# Nanobody mutations against catechol 2,3-dioxygenase

The nanobody covered a surface of catechol 2,3-dioxygenase from Alphaproteobacteria formed mainly by β-strands and neighbouring loops, where hydrophobic side chains lie among charged and polar ones. All structures and effects on binding described here came from computation rather than experiment.

Target sequence: MASIRYVATDIDKSVEFYRDKLGFSVDMHNPGKFAALVRDDLTLYLSAPGAGSGGTAGGTPEPGGWNRFMIVTEDVDGLIARLGSGGAKFRGEISEAGAGRARLLEDPSGNLIELFEFKKKKGQ

Starting nanobody: QVQLQESGGGLEQPGGSLRLSCATSGVPVSLLITGWYRQAPGKQRELVATFFMSGVTYYADFVEGRFTISRDNAKNTVYLQMNGLRPEDTAVYYCHARLVDPDTGDEYDYWGQGTQVTVSS

In silico complex, binder last:
């Protein structure tokens, strides 16, 4: 029963991004303050800086680190092209690993989403 | 504060049907993320289905289209319609609800006591 929480500098812009570009459904949206987004079994929370436990922990919560969640796709090149033509930002180039190919997508606040395509089985 | 009461479990034959109910009190069910989990003896509790506040649903792969989760706001109740029952569906079924604070995003989880579903082999 785990959820992911991202700090968002503009909640409403991030809601549009996840909904329109990555196919998330909006489960709850409190404008400017908080949103809950869902995709399959994943819940993503968007919190304004300083909201909730992050605000009371005595630091300055900021987005833009290297933590990310993964979206698996059957065609990472096509997804990258479609997102790029829509003005999306990426951090770095496609990387190749033994399991497949990935690229890091930035959301409007600079948080990361890993777009990943697994290698297909050899032959049929 | 939020309380959940399951009912509708019982003994059924393979291929049969059961409808589980989860009566909810303390908060309107439309403000909750609700779901069903199950636990067979010696196994970990596993997610069966989720009904999100917006009406989006999610089902575990093993459901294979046989179960349907639904919500009745007027009765403050969540249902799990179970069709095509199999012996491996034998488990205690638990209702779950999550309340999310719309200002802070704090989460509060609530569980029912469980209802037994037994499918004869």
């Amino acid at each position: 029963m785990a959820s992911i929480r991202y700090v968002a500098t503009d909640i409403d812009k991030s809601v549009e991004f996840y909904r329109d570009k990555l196919g998330f459904s909006v489960d709850m949206h409190n404008p400017g303050k908080f949103a809950a987004l869902v995709r399959d079994d994943l819940t993503l929370y968007l919190s304004a800086p300083g909201a909730g436990s992050g605000g009371t922990a005595g630091g300055t919560p900021e987005p833009g680190g290297w933590n990310r969640f993964m979206i698996v796709t059957e065609d990472v090149d096509g997804l990258i092209a479609r997102l790029g033509s829509g003005g999306a930002k990426f951090r770095g180039e496609i990387s190749e690993a033994g399991a497949g190919r990935a690229r890091l997508l930035e959301d409007p606040s600079g948080n990361l989403i890993e777009l990943f395509e697994f290698k297909k089985k050899k032959g049929q | 504060q939020v309380q959940l009461q399951e009912s509708g479990g019982g003994l059924e034959q393979p291929g049969g049907s059961l409808r589980l109910s989860c009566a909810t009190s303390g908060v309107p069910v439309s403000l909750l993320i609700t779901g069903w989990y199950r636990q067979a003896p010696g196994k970990q509790r596993e997610l069966v289905a989720t009904f999100f506040m917006s009406g989006v649903t999610y089902y575990a792969d093993f459901v294979e289209g046989r179960f349907t989760i639904s919500r009745d706001n007027a009765k403050n109740t969540v249902y799990l319609q179970m069709n095509g029952l199999r012996p491996e569906d034998t488990a205690v079924y638990y209702c779950h609800a999550r309340l999310v604070d719309p200002d802070t995003g704090d989460e509060y989880d609530y569980w029912g006591q469980g209802t037994q579903v037994t499918v004869s082999s």

Residues are numbered sequentially along each chain, without an antibody numbering scheme. Each round mutated the working design, the best nanobody up to that point, and was compared with it.

## 1. F to M at position 52

The first mutation was F to M at position 52 in CDR2, where the ring rested against target D27 and V38. The variant scored below the working design and was dropped. It could not be placed reliably on the target, perhaps because flexible methionine replaced a broad, rigid ring poorly.

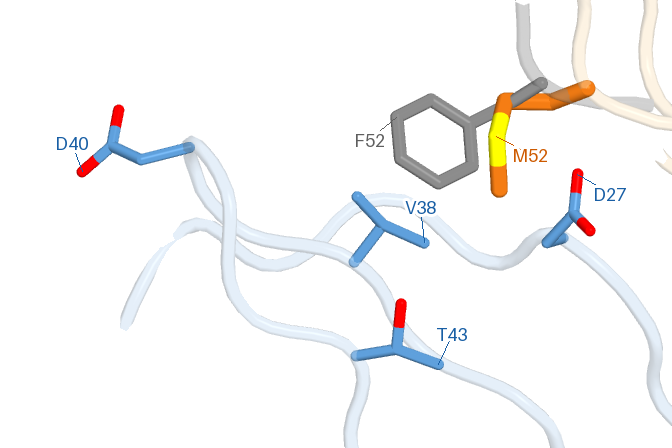
F to M at position 52 near target D27, V38, D40 and T43, with the old side chain gray, the new one orange and target residues blue. Throughout, dashed lines are the polar contacts of just the one model drawn; a bond that most other predictions lack is treated as absent in the text.

## 2. E to I at position 107

In CDR3, E107 hydrogen-bonded to target S3 and Y45 and lay against the Y45 ring. Mutating E to I at position 107 raised the score, giving a new working design. Isoleucine stayed against Y45 without the hydrogen bonds, and nanobody R98 lost its bond to the target M1 backbone. Removing a partly buried charge may have outweighed those losses.

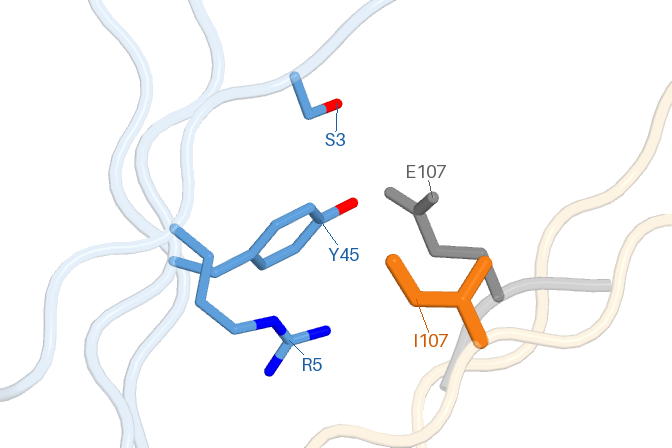
E to I at position 107, with target S3, R5 and Y45.

## 3. M to I at position 53

This round tested M to I at position 53 in CDR2. Methionine touched target D27 and M28 and made a backbone hydrogen bond to D27. The variant scored about level with the working design, which was retained. Isoleucine kept the D27 interactions and lost M28, suggesting that the latter contributed little.

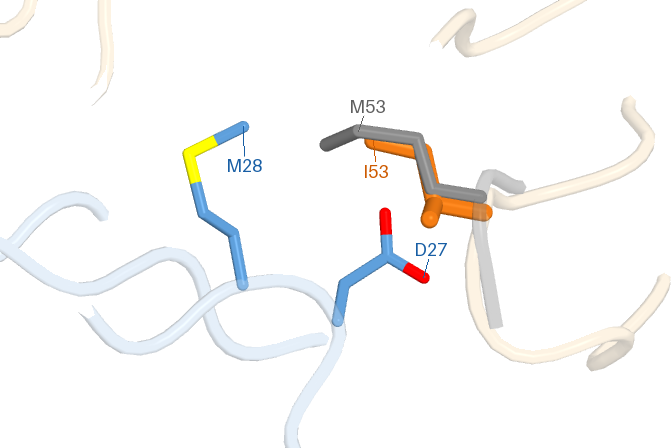
M to I at position 53, with target D27 and M28.

## 4. F to V at position 52

The ring contacting target D27 and V38 was next replaced by mutating F to V at position 52. The score fell below that of the working design, and phenylalanine stayed. Valine touched D27 but no longer reached V38. Together with round 1, this suggested that hydrophobicity was insufficient without the ring's size and shape.

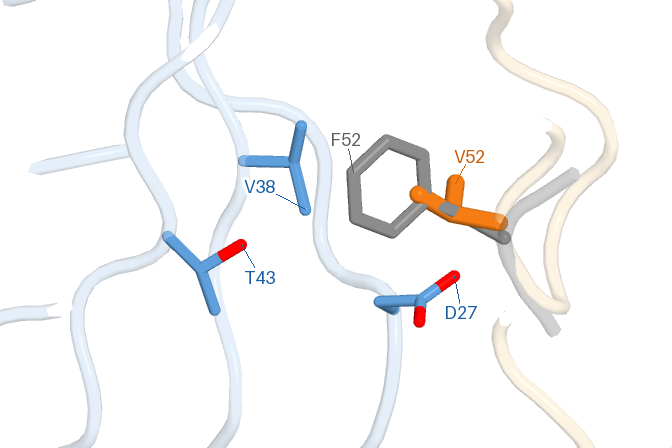
F to V at position 52, with target D27, V38 and T43.

## 5. G to L at position 105

The backbone of G105 in CDR3 hydrogen-bonded to target R5. With G to L at position 105, the design scored far below the working design and was discarded. No dependable binding geometry emerged. Glycine permits close approach and unusual backbone angles, either of which leucine may have prevented.

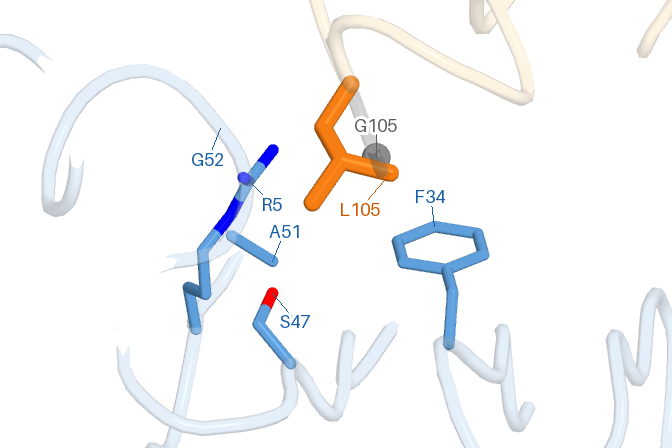
G to L at position 105, with target R5, F34, S47, A51 and G52.

## 6. I to V at position 33, Y to V at position 58 and I to P at position 107

These mutations spanned all three CDRs. Beforehand, I33 grazed target D27 and Y45, Y58 lay against target D40 and D41, and I107 rested on target Y45. The combination scored above the working design and replaced it.

Nanobody V33 now brushed only D27, V58 kept D41, and P107 lightly touched target R5. The reduced contact did not explain the gain. Proline may have stiffened CDR3, but no mutation could be credited individually.

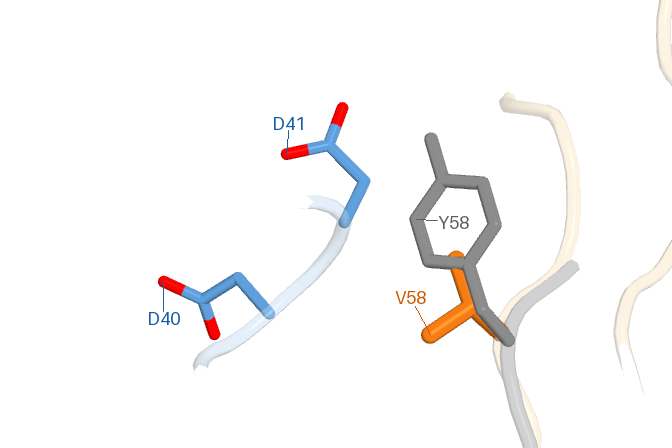
Y to V at position 58, with target D40 and D41.

## 7. D to K at position 106

Mutating D to K at position 106 reversed the charge of a CDR3 residue that only skimmed target G52 and S53. The result scored below the working design and was set aside. Lysine made no persistent target contact. The aspartate may have supported the loop's shape or suited the nearby positive charge of target R5.

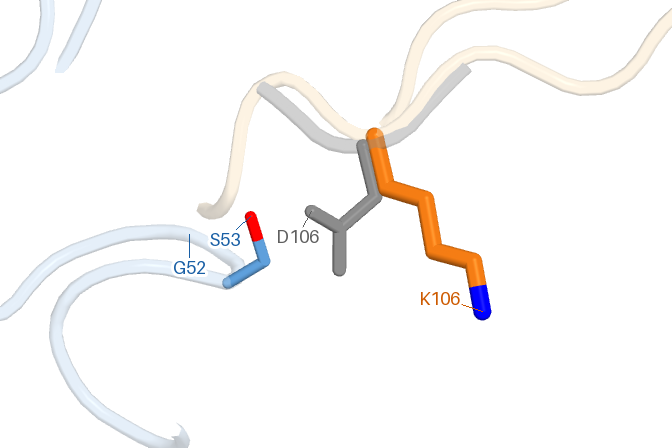
D to K at position 106, with target G52 and S53.

## 8. F to G at position 52, R to K at position 98 and G to A at position 105

Nanobody F52 contacted target D27 and V38, R98 by now hydrogen-bonded to target Y45, and G105 bonded through its backbone to target R5. Changing all three put the score far below the working design, so none was kept. The binding orientation became uncertain. Rounds 1, 4 and 5 made positions 52 and 105 plausible causes, while the effect of lysine remained unresolved.

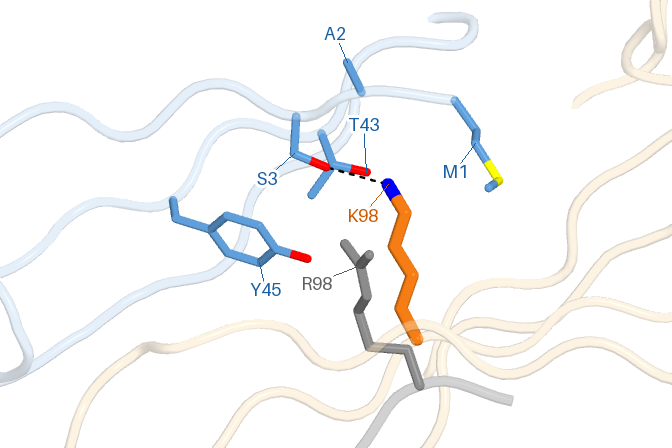
R to K at position 98, with target M1, A2, S3, T43 and Y45.

## 9. S to V at position 54

In CDR2, S54 sat against target D27, hydrogen-bonding through both backbone and hydroxyl. S to V at position 54 left the score essentially unchanged, and serine was retained. Valine preserved the backbone bond and close contact, so the hydroxyl appeared dispensable.

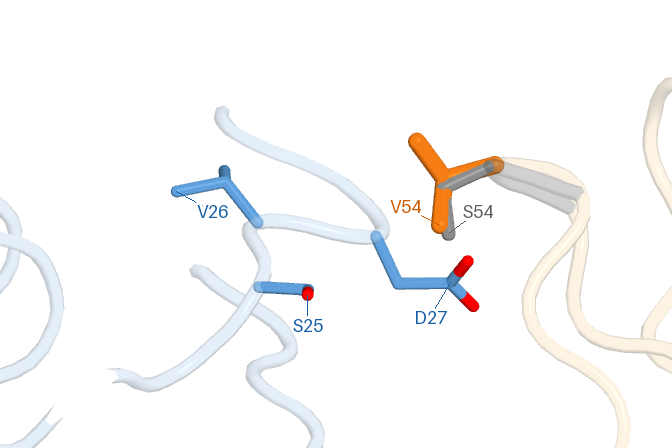
S to V at position 54, with target S25, V26 and D27.

## 10. S to L at position 54

The same serine, bonded to target D27, then underwent S to L at position 54. This variant scored below the working design and was not adopted. Leucine made the same contacts as valine, leaving the difference unexplained by contacts alone. A larger hydrophobic group may have been harder to accommodate beside the carboxylate.

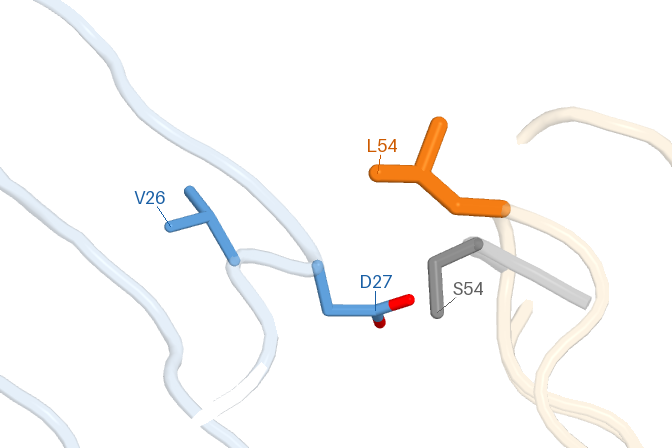
S to L at position 54, with target V26 and D27.

## 11. D to G at position 101

D101 in CDR3 made only glancing contact with target F34. After D to G at position 101, the score dropped far below the working design, and the mutation was discarded. The complex could not be modelled with confidence. Aspartate may have organised the loop, whereas glycine would have loosened it.

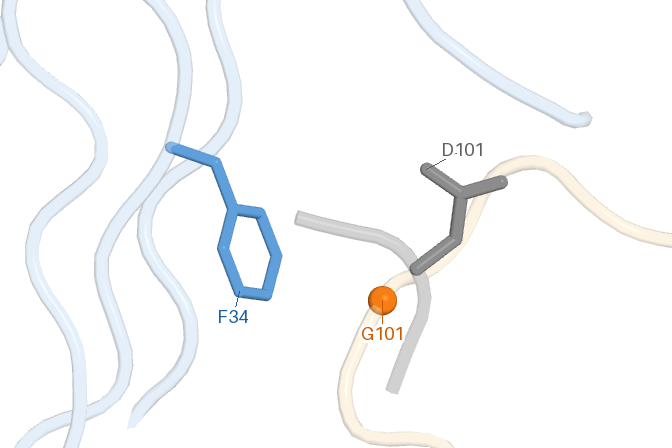
D to G at position 101, with target F34.

## 12. D to G at position 101, P to G at position 102 and T to S at position 104

Within CDR3, D101 brushed target F34, the P102 backbone hydrogen-bonded to target N30, and T104 lightly touched target R5, S47, A51 and G52. The triple mutant scored far below the working design and was rejected. Its placement was again unreliable, possibly reflecting a more flexible loop. Because glycine at 101 had done similar damage alone, the other mutations could not be judged.

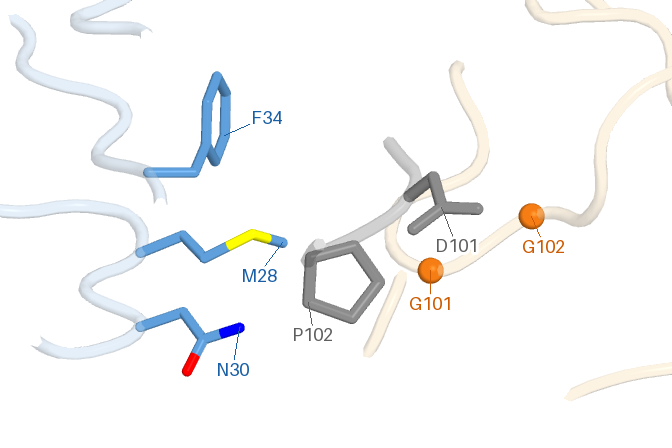
P to G at position 102 and D to G at position 101, overlaid on the earlier design's pose, with target M28, N30 and F34.

## 13. M to I at position 53

M to I at position 53 was repeated, now alongside the round 6 mutations. Methionine still touched target D27 and M28, with its backbone bonded to D27. The variant scored above the working design and was carried forward. As in round 3, only the D27 interactions remained, so contacts did not explain the different outcome. The compact, branched side chain may have suited the altered background better.

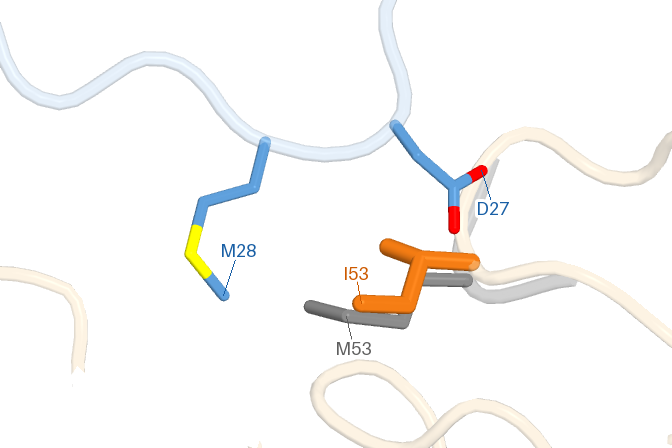
M to I at position 53, with target D27 and M28.

## 14. D to P at position 106

The aspartate at the edge of target G52 and S53 was mutated again, with D to P at position 106. Its replacement scored far below the working design and was dropped. No well-defined complex was obtained. Like lysine, proline removed the negative charge, and next to nanobody P107 it may also have forced an unsuitable backbone shape.

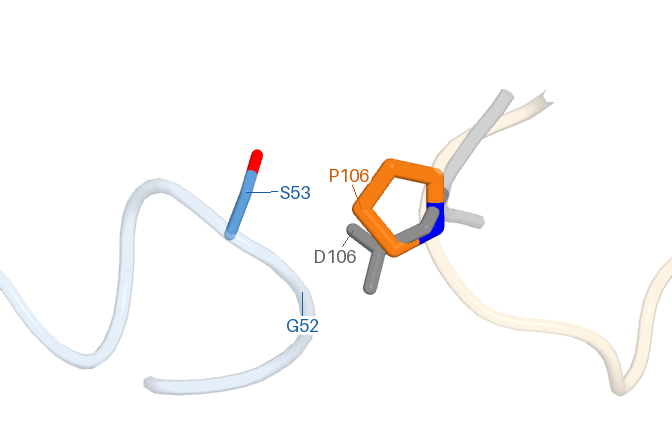
D to P at position 106, overlaid on the earlier design's pose, with target G52 and S53.

## 15. I to Y at position 53

Nanobody I53 rested on target D27 and bonded to it through the backbone. I to Y at position 53 produced a score far below the working design, so isoleucine stayed. Tyrosine preserved both interactions, and the contacts offered no explanation. Its bulky ring may have strained a site that accepted methionine and isoleucine.

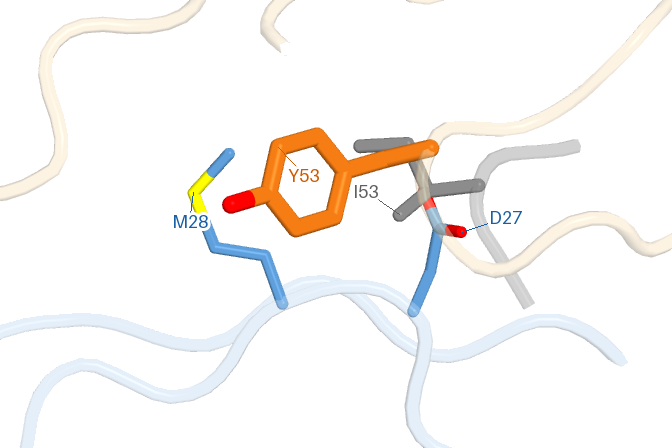
I to Y at position 53, with target D27 and M28.

## Final design and target preferences

The best design came from round 13 and differed from the start at V33, I53, V58 and P107. It scored far above the starting nanobody, with moderate confidence in its predicted interface.

Final nanobody: QVQLQESGGGLEQPGGSLRLSCATSGVPVSLLVTGWYRQAPGKQRELVATFFISGVTVYADFVEGRFTISRDNAKNTVYLQMNGLRPEDTAVYYCHARLVDPDTGDPYDYWGQGTQVTVSS

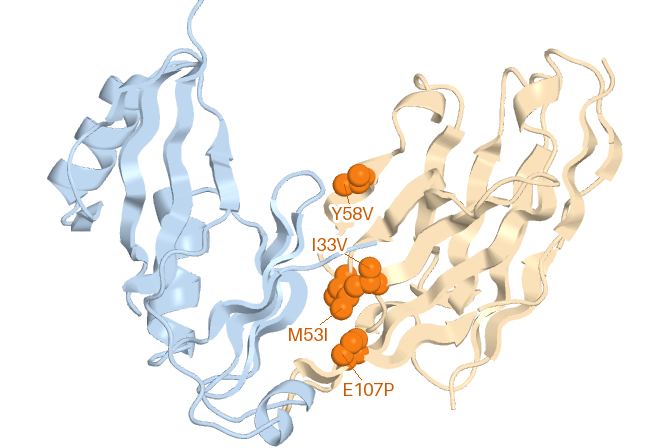
The whole final complex, with the target pale blue, the nanobody pale orange and side chains that differ from the start as orange spheres.

In CDR2, the predictions favored an aromatic F52 spanning target D27 and V38, with aliphatic I53 and a small residue at 54 presenting their backbones to D27. Nanobody V58 contacted target D41.

In CDR3, hydrophobic V100 covered target M28, F34 and Y45, R98 hydrogen-bonded to Y45, and H96 lay against target M1. Nanobody P102 and D103 bonded to target N30, and D103 formed a salt bridge with target K33. These CDR3 residues were never varied alone. The predictions also favored glycine at 105 against target R5, an uncharged residue at 107, and aspartates at 101 and 106 despite their slight contact. They disfavored removing the ring at 52, adding bulk at 53, 54 or 105, and placing glycine at 101 or lysine or proline at 106.